# Nanobody variants against a bacterial Fic family protein

Target, a bacterial Fic family protein: MGLVTTGDFVLNKATSDRLHAIVRRYEGREPGKFRGEETIARNPDVSHGRYPPPETEPGGDSLRALHAEGVAWLTEEITDVTEQALAYFLFAALQQFYFDGNKRTGRAMMNGHLMMHGIDGISVPVARRQEFDSEMAHFYLERDATRMLAFLLSCHPQNAGY

Starting nanobody, numbered sequentially like the target: QVQLQESGGGLVQAGGSLRLSCAASGSLPSNILVGWYRQAPGKQRELVAVILQSGAFYADSVKGRFTISRDNAKNTVYLQMDSLRPEDTAVYYCNAFDPFDDDYNYWGQGTQVTVSS

The predicted pose of the binder on its target:
């Protein structure tokens, strides 16, 4: 929130950690830290869907490398800013960089990226939450982003039937 | 805020059947993914089956042998396991997960299933 208003938002780990620390202040496990950066996680219970998230090593090097490589790929191979933002959200949700709060942090990162490029943020209306749940479940279970990307685009203010 | 309790595990010979139950301490909303995962010694926890509003999803390794079902009146999800194999030996965990809300992700303590040859 404050990061966008000051013009400090950048699509990187440092920004994600600051947002995660805000989102999970006093309630989350290791706020602002990727899995492995602060404690040695035993086989973590962050799995859901068909494919488990990456395991961690002490120090968090593997997740940091994965995040940096993923962001570089997204920004280099995808030219459309809106598609970059949506792809980042799904990437973060699938990889589970934190022990908790990954979807909330990922949505904040998505919208920060949009707004810093002069594009309205995306929110899912209450009336469309069940549709979100169905499409997100498909993404997790099949690792197929096509339907979920189309759904999120349909929720953008420009496309919401105004 | 939701507690999940698994039951129905045990020792069974290959080719046999077991029915697992997952009892929830409160109502499970229909949009929540409720399912079964398993963890064999030395392996990662893996998805077995999930029940959705629109139907059920099964891991390839159990398709045709396992059936997930839900009784909303009892706040209970079942896993019927038929044609059991030694490879099905694991601790089976129940999970209730909201695809949207990070704070709604609950696990049971697990029930042991052992399939002898």
């Amino acid at each position: 929130m404050g990061l966008v208003t000051t013009g400090d938002f950048v699509l990187n780990k440092a920004t994600s950690d600051r947002l995660h620390a805000i989102v999970r202040r006093y309630e989350g496990r290791e706020p602002g830290k990727f899995r492995g950066e602060e404690t040695i996680a035993r086989n973590p219970d962050v799995s859901h869907g068909r494919y488990p998230p990456p395991e961690t090593e002490p120090g968090g090097d593997s997740l940091r490398a994965l995040h940096a490589e993923g962001v570089a790929w997204l920004t280099e191979e995808i030219t459309d800013v809106t598609e970059q933002a949506l792809a980042y959200f799904l990437f973060a949700a699938l990889q589970q960089f934190y022990f908790d709060g990954n979807k909330r942090t990922g949505r904040a990162m998505m919208n920060g990226h949009l707004m810093m490029h002069g594009i309205d943020g995306i929110s899912v209306p209450v009336a469309r939450r069940q549709e979100f749940d169905s499409e997100m479940a498909h993404f997790y279970l099949e690792r197929d982003a096509t339907r979920m990307l189309a759904f999120l685009l349909s929720c953008h203010p420009q496309n919401a039937g105004y | 805020q939701v507690q999940l309790q698994e039951s129905g595990g045990g020792l069974v010979q290959a080719g046999g059947s077991l029915r697992l139950s997952c009892a929830a301490s409160g109502s499970l909303p229909s949009n929540i993914l409720v399912g079964w995962y398993r963890q064999a010694p030395g392996k990662q926890r893996e998805l077995v089956a999930v029940i959705l509003q629109s139907g059920a999803f099964y891991a390839d390794s159990v398709k045709g042998r396992f059936t997930i079902s839900r009784d909303n009146a009892k706040n209970t999800v079942y896993l019927q396991m038929d044609s059991l194999r030694p490879e099905d030996t694991a601790v089976y965990y129940c999970n209730a997960f909201d695809p949207f809300d990070d704070d709604y992700n609950y696990w049971g303590q697990g029930t042991q299933v052992t399939v002898s040859s």

All structures and binding effects here are computed estimates that only experiments could confirm.

## Tryptophan in place of Phe57, serine in place of Asn105

The binder's Phe57, in CDR2, rests on target Arg50, Leu141 and Glu142, while its Asn105, in CDR3, grazes Asp45 and His48. What do these edits do?

Result: Predicted binding is greatly reduced, and no reliable pose emerges. Tryptophan may be too bulky, but either edit could be responsible.

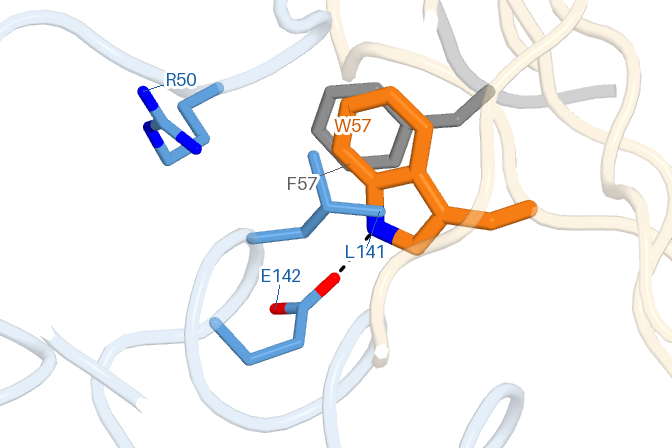
Tryptophan in place of Phe57 near target Arg50, Leu141 and Glu142, with the old side chain gray, the new one orange and target residues blue. Dashes in these pictures mark polar contacts in a single prediction; the text counts only contacts that most of the models share.

## Tyrosine in place of Phe100

The binder's Phe100, in CDR3, lies against target Arg107, Arg129 and Phe132. How does adding a hydroxyl affect binding?

Result: Predicted binding is improved, and this variant becomes the best design so far. Tyrosine keeps the same partners, so the contacts do not explain the gain, though a more polar ring may suit the arginines.

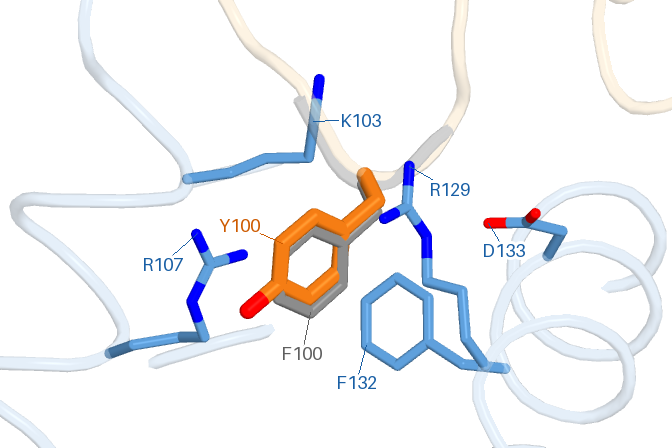
Tyrosine in place of Phe100, with target Arg107, Arg129 and Phe132.

## Isoleucine in place of Leu33, glutamine in place of Asp101, asparagine in place of Asp102

The binder's Leu33, in CDR1, touches target Ala137. In CDR3, its Asp101 brushes Lys103, Arg104 and Arg129, and its Asp102 forms a salt bridge with Lys103 and hydrogen bonds to the nearby backbone. How do these similar-sized replacements fare?

Result: The edits are computed to be highly unfavorable, leaving the pose uncertain. Removing both negative charges beside a positive patch is a plausible cause.

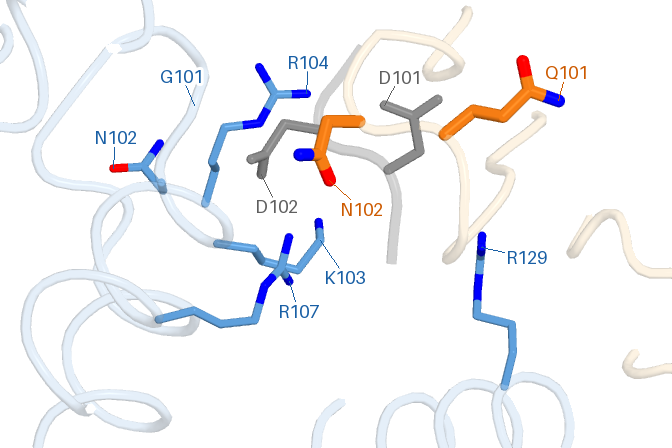
Asparagine and glutamine in place of Asp102 and Asp101, overlaid on the earlier pose near target Lys103 and Arg104.

## Tyrosine in place of Phe57, arginine in place of Pro99, tryptophan in place of Asp101

The binder's Phe57 sits on target Arg50, Leu141 and Glu142, its CDR3 Pro99 on Asp133 and Met136, and its Asp101 at the edge of the positive patch. What follows from enlarging them all?

Result: The variant is predicted to destabilize the complex severely and has no dependable pose. Crowding or the more positive CDR3 could be at fault.

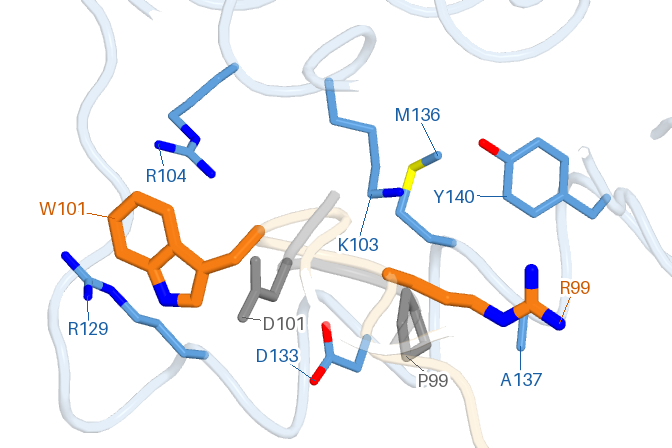
Arginine and tryptophan in place of Pro99 and Asp101, with target Lys103, Arg129, Asp133 and Met136.

## Histidine in place of Tyr100

The binder's Tyr100 contacts target Arg107, Arg129 and Phe132. What does a smaller ring do here?

Result: Predicted binding is reduced. Histidine keeps Arg129 and Phe132 but loses Arg107, suggesting that it covers too little of the site. The binder's Gln53 also loses a hydrogen bond to target Gln130, and its Asp103 nears the like-charged target Asp100.

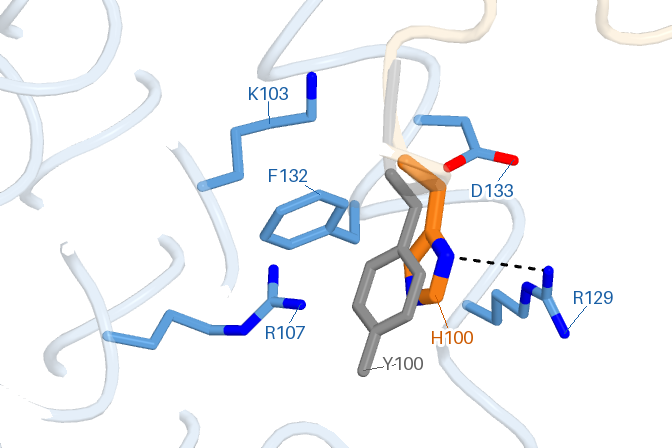
Histidine in place of Tyr100, with target Arg107, Arg129 and Phe132.

## Aspartate in place of Asn31, tyrosine in place of Phe57, proline in place of Tyr100

The binder's Asn31, in CDR1, hydrogen-bonds to target Asp133. Its Phe57 meets Arg50, Leu141 and Glu142, and its Tyr100 meets Arg107, Arg129 and Phe132. How does the complex respond?

Result: Predicted binding is sharply reduced, with no trustworthy pose. The new aspartate may repel Asp133, and proline removes a ring while constraining the loop, but these effects cannot be separated.

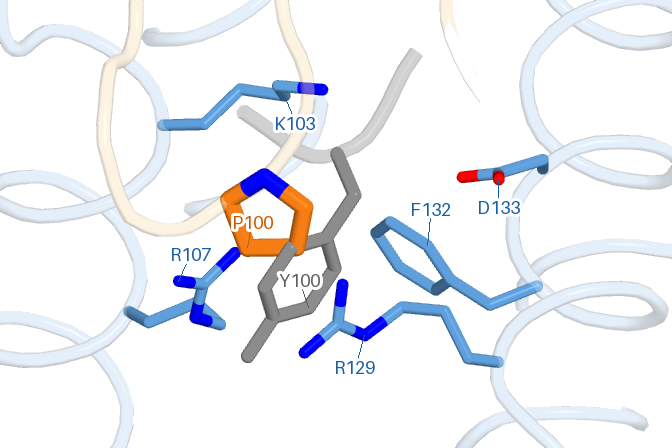
Proline in place of Tyr100, with target Arg107, Arg129 and Phe132.

## Asparagine in place of Phe57, isoleucine in place of Tyr100, asparagine in place of Asp101

The binder's Phe57 leans on target Leu141 and its neighbors, its Tyr100 on Phe132 and the flanking arginines, and its Asp101 lightly on the positive patch. What happens when both rings and the charge go?

Result: The combination is computed to be very unfavorable, and its placement is unresolved. Lost aromatic packing may contribute, as may weaker electrostatic attraction.

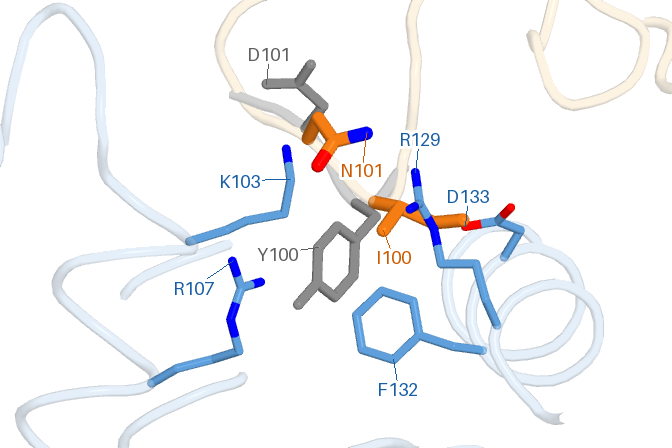
Isoleucine and asparagine in place of Tyr100 and Asp101, overlaid on the earlier pose near target Lys103, Arg107, Arg129 and Phe132.

## Glycine in place of Asn31, valine in place of Leu33

The binder's Asn31 hydrogen-bonds to target Asp133, and its Leu33 touches Ala137. What is the effect of trimming CDR1?

Result: Predicted binding is essentially unchanged, so the Tyr100 variant remains the best design so far. Both new residues only skim their partners. The binder's Leu52 leaves target Leu141, while its Asp98 gains a backbone hydrogen bond to Lys103. Either the CDR1 contacts matter little or the new bond offsets the losses.

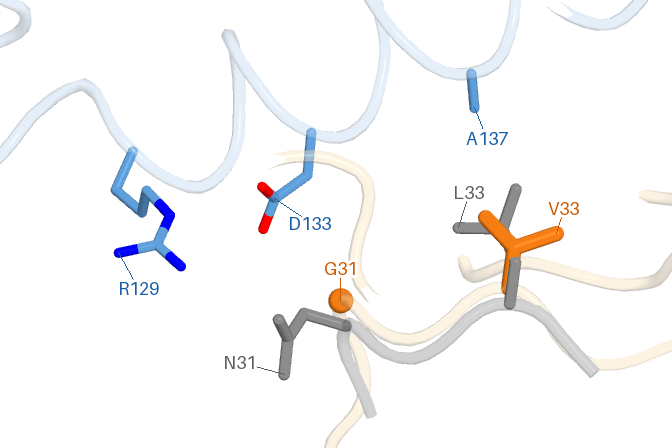
Glycine and valine in place of Asn31 and Leu33, with target Asp133 and Ala137.

## Tryptophan in place of Phe57, glutamate in place of Asp98, glutamate in place of Tyr100

The binder's Phe57 contacts target Arg50, Leu141 and Glu142. Its CDR3 Asp98 pairs with Arg129 but lies near Asp133, and its Tyr100 meets Arg107, Arg129 and Phe132. How does this more acidic variant fare?

Result: It is predicted to destabilize the complex greatly, and no convincing pose is found. Glutamate at 100 could attract the arginines but probably cannot replace a ring against Phe132. The other edits may share the blame.

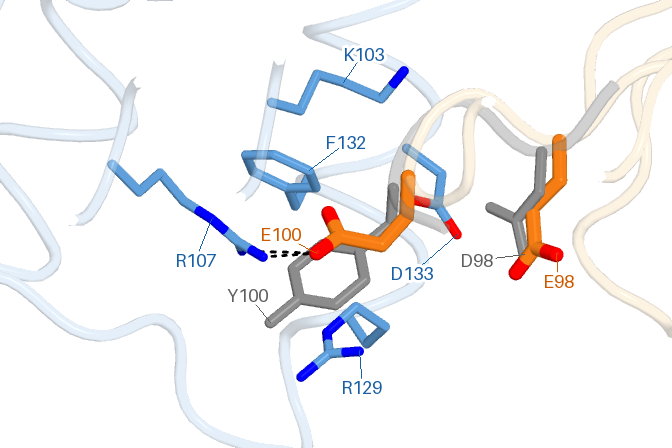
Glutamates in place of Tyr100 and Asp98, with target Arg107, Arg129, Phe132 and Asp133.

## Lysine in place of Tyr100

The binder's Tyr100 lies among target Arg107, Arg129 and Phe132. What does a flexible, positive side chain do there?

Result: This edit alone is computed to be highly unfavorable, leaving no reliable pose. Lysine likely both forfeits the ring's packing and repels the arginines.

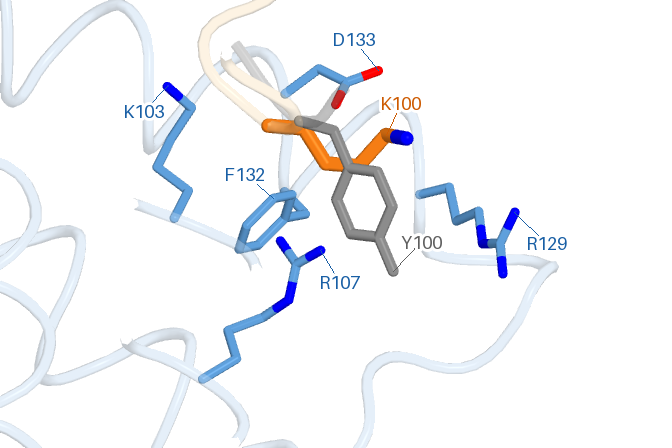
Lysine in place of Tyr100, with target Arg107, Arg129 and Phe132.

## Glutamine in place of Phe57, tryptophan in place of Tyr100, serine in place of Asp102

The binder's Phe57 rests on target Arg50, Leu141 and Glu142, its Tyr100 on Arg107, Arg129 and Phe132, and its Asp102 holds Lys103 and the adjoining backbone. What comes of changing all these sites?

Result: Predicted binding is improved, and all three edits carry forward in the best design so far. The pose shifts. The binder's Gln57 hydrogen-bonds to the Ser134 side chain and the backbone of Ser134 and His138, while still touching Leu141. Its Trp100 keeps the old partners, reaches Val124 and bonds through its backbone to Arg107. Its Ser102 gives up the salt bridge but hydrogen-bonds to Lys103.

Elsewhere, the binder's Leu47 settles on target Tyr140 and Leu141, its Leu52 leaves Leu141, its Leu33 moves from Ala137 to Asp133, and its Asn31 loses its hydrogen bond. The broader ring and new polar contacts may both help, but no edit can be credited alone.

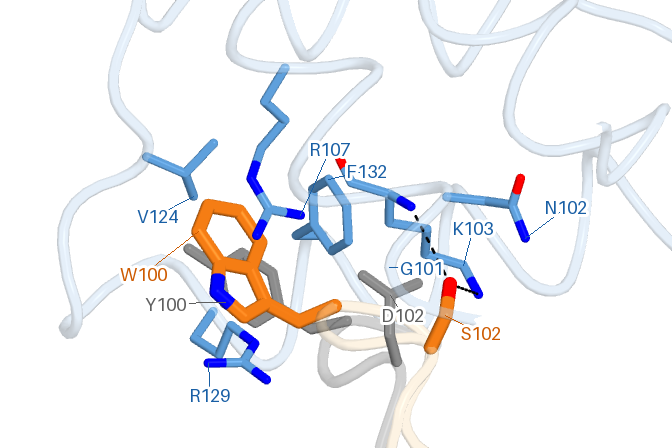
Tryptophan and serine in place of Tyr100 and Asp102, with target Lys103, Arg107, Val124, Arg129 and Phe132.

## Phenylalanine in place of Trp100

The binder's Trp100 spans target Arg107, Val124, Arg129 and Phe132. How does the original ring perform in this setting?

Result: Predicted binding is greatly reduced. Phenylalanine keeps the other partners but loses both the packing and the hydrogen bond with Arg107. The binder's Ser102 also leaves target Gly101, although its Leu52 gains Ala137. Tryptophan's larger surface therefore appears important to this pose.

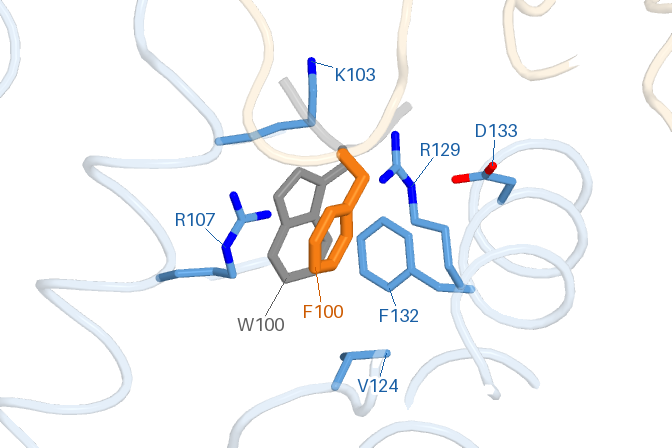
Phenylalanine in place of Trp100, with target Arg107, Val124, Arg129 and Phe132.

## Lysine in place of Gln57, glutamate in place of Asp103

The binder's Gln57 hydrogen-bonds to target Ser134 and His138 and touches Leu141. Its CDR3 Asp103 forms salt bridges with Arg24 and Arg104, close to target Asp100. What do longer side chains do?

Result: The pair is predicted to destabilize the complex severely, and the pose becomes uncertain. Lysine cannot accept hydrogen bonds as glutamine can, and glutamate may misplace the charge. Either could explain the loss.

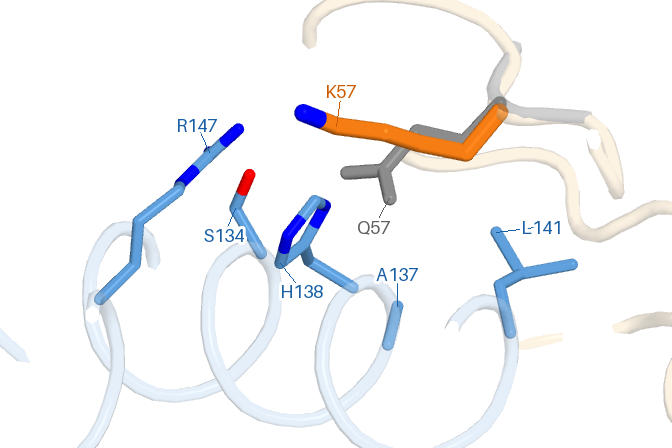
Lysine in place of Gln57, overlaid on the earlier pose near target Ser134, His138 and Leu141.

## Alanine in place of Pro99, aspartate in place of Ser102

The binder's Pro99 touches target Asp133 and Met136, while its Ser102 touches Gly101 and hydrogen-bonds to Lys103. How do these CDR3 edits fare?

Result: They are computed to be favorable, and both join the best design so far. Alanine keeps only Asp133. Aspartate lies along target Asp100 to Lys103, bonds to the backbone of Asn102 and Lys103, and restores the salt bridge. The binder's Asp103 also escapes its close approach to target Asp100. Better charge pairing is a likely reason, though a more flexible loop may contribute.

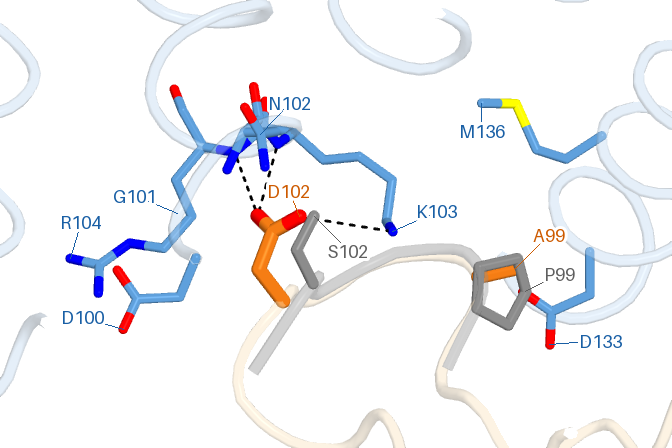
Aspartate and alanine in place of Ser102 and Pro99, with target Asn102, Lys103, Asp133 and Met136.

## Phenylalanine in place of Leu33

The binder's Leu33 now touches target Asp133. What does an aromatic ring do here?

Result: Predicted binding is reduced. Phenylalanine keeps Asp133 and adds Ala137, so the contacts do not account for the decline. Touching more of the target need not help.

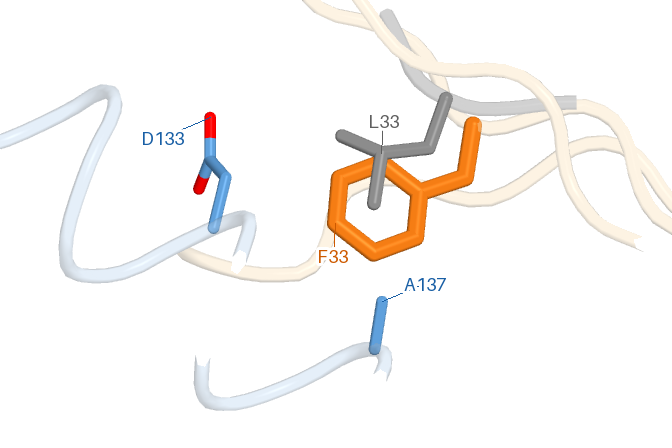
Phenylalanine in place of Leu33, with target Asp133 and Ala137.

## Threonine in place of Asp102

The binder's Asp102 hydrogen-bonds to the backbone of target Asn102 and Lys103 and pairs with the lysine's charge. How does a hydroxyl compare?

Result: The edit is computed to be unfavorable. Threonine bonds to the backbone of target Gly101 and Asn102 and still touches Lys103, but the salt bridge is gone. That probably explains the loss, and suggests that the earlier serine variant gained through its other edits.

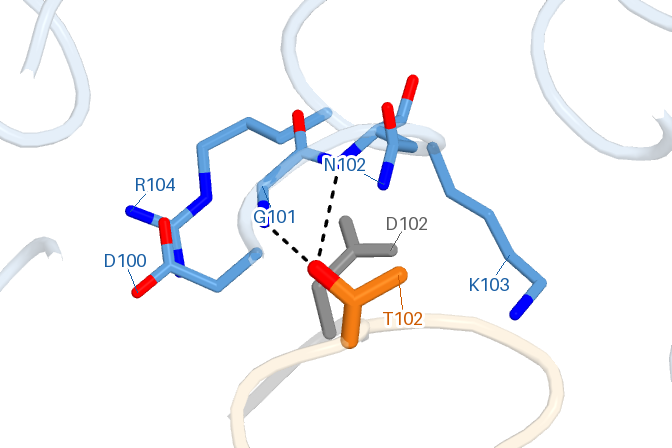
Threonine in place of Asp102, with target Gly101, Asn102 and Lys103.

## What the target wants from a binder

The best design overall has glutamine in place of Phe57, alanine in place of Pro99 and tryptophan in place of Phe100. Its predicted binding is greatly improved over the start, with moderate confidence in the modelled interface.

Final sequence: QVQLQESGGGLVQAGGSLRLSCAASGSLPSNILVGWYRQAPGKQRELVAVILQSGAQYADSVKGRFTISRDNAKNTVYLQMDSLRPEDTAVYYCNAFDAWDDDYNYWGQGTQVTVSS

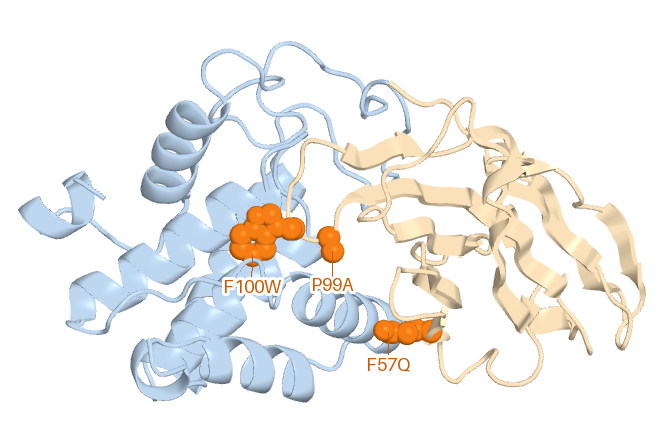
The final complex, with the target pale blue, the binder pale orange and side chains that differ from the start as orange spheres.

The predictions favor a large aromatic residue at binder position 100, preferably tryptophan, against target Arg107, Val124, Arg129 and Phe132. They also favor aspartate at binder position 102, where it meets target Lys103 and the neighboring backbone. Glutamine at 57, bonding to target Ser134 and His138, and alanine at 99 fit well, though neither is tested alone. The binder's Asp103, paired with target Arg24, and its framework Leu47, on Tyr140 and Leu141, provide further modelled contacts.

The predictions argue against a smaller ring or a positive charge at binder position 100, removing the charge at 102, and a bulky ring at 33. Every variant that replaces the binder's Asp101 also fares poorly, but always alongside other edits, so keeping it is only a precaution.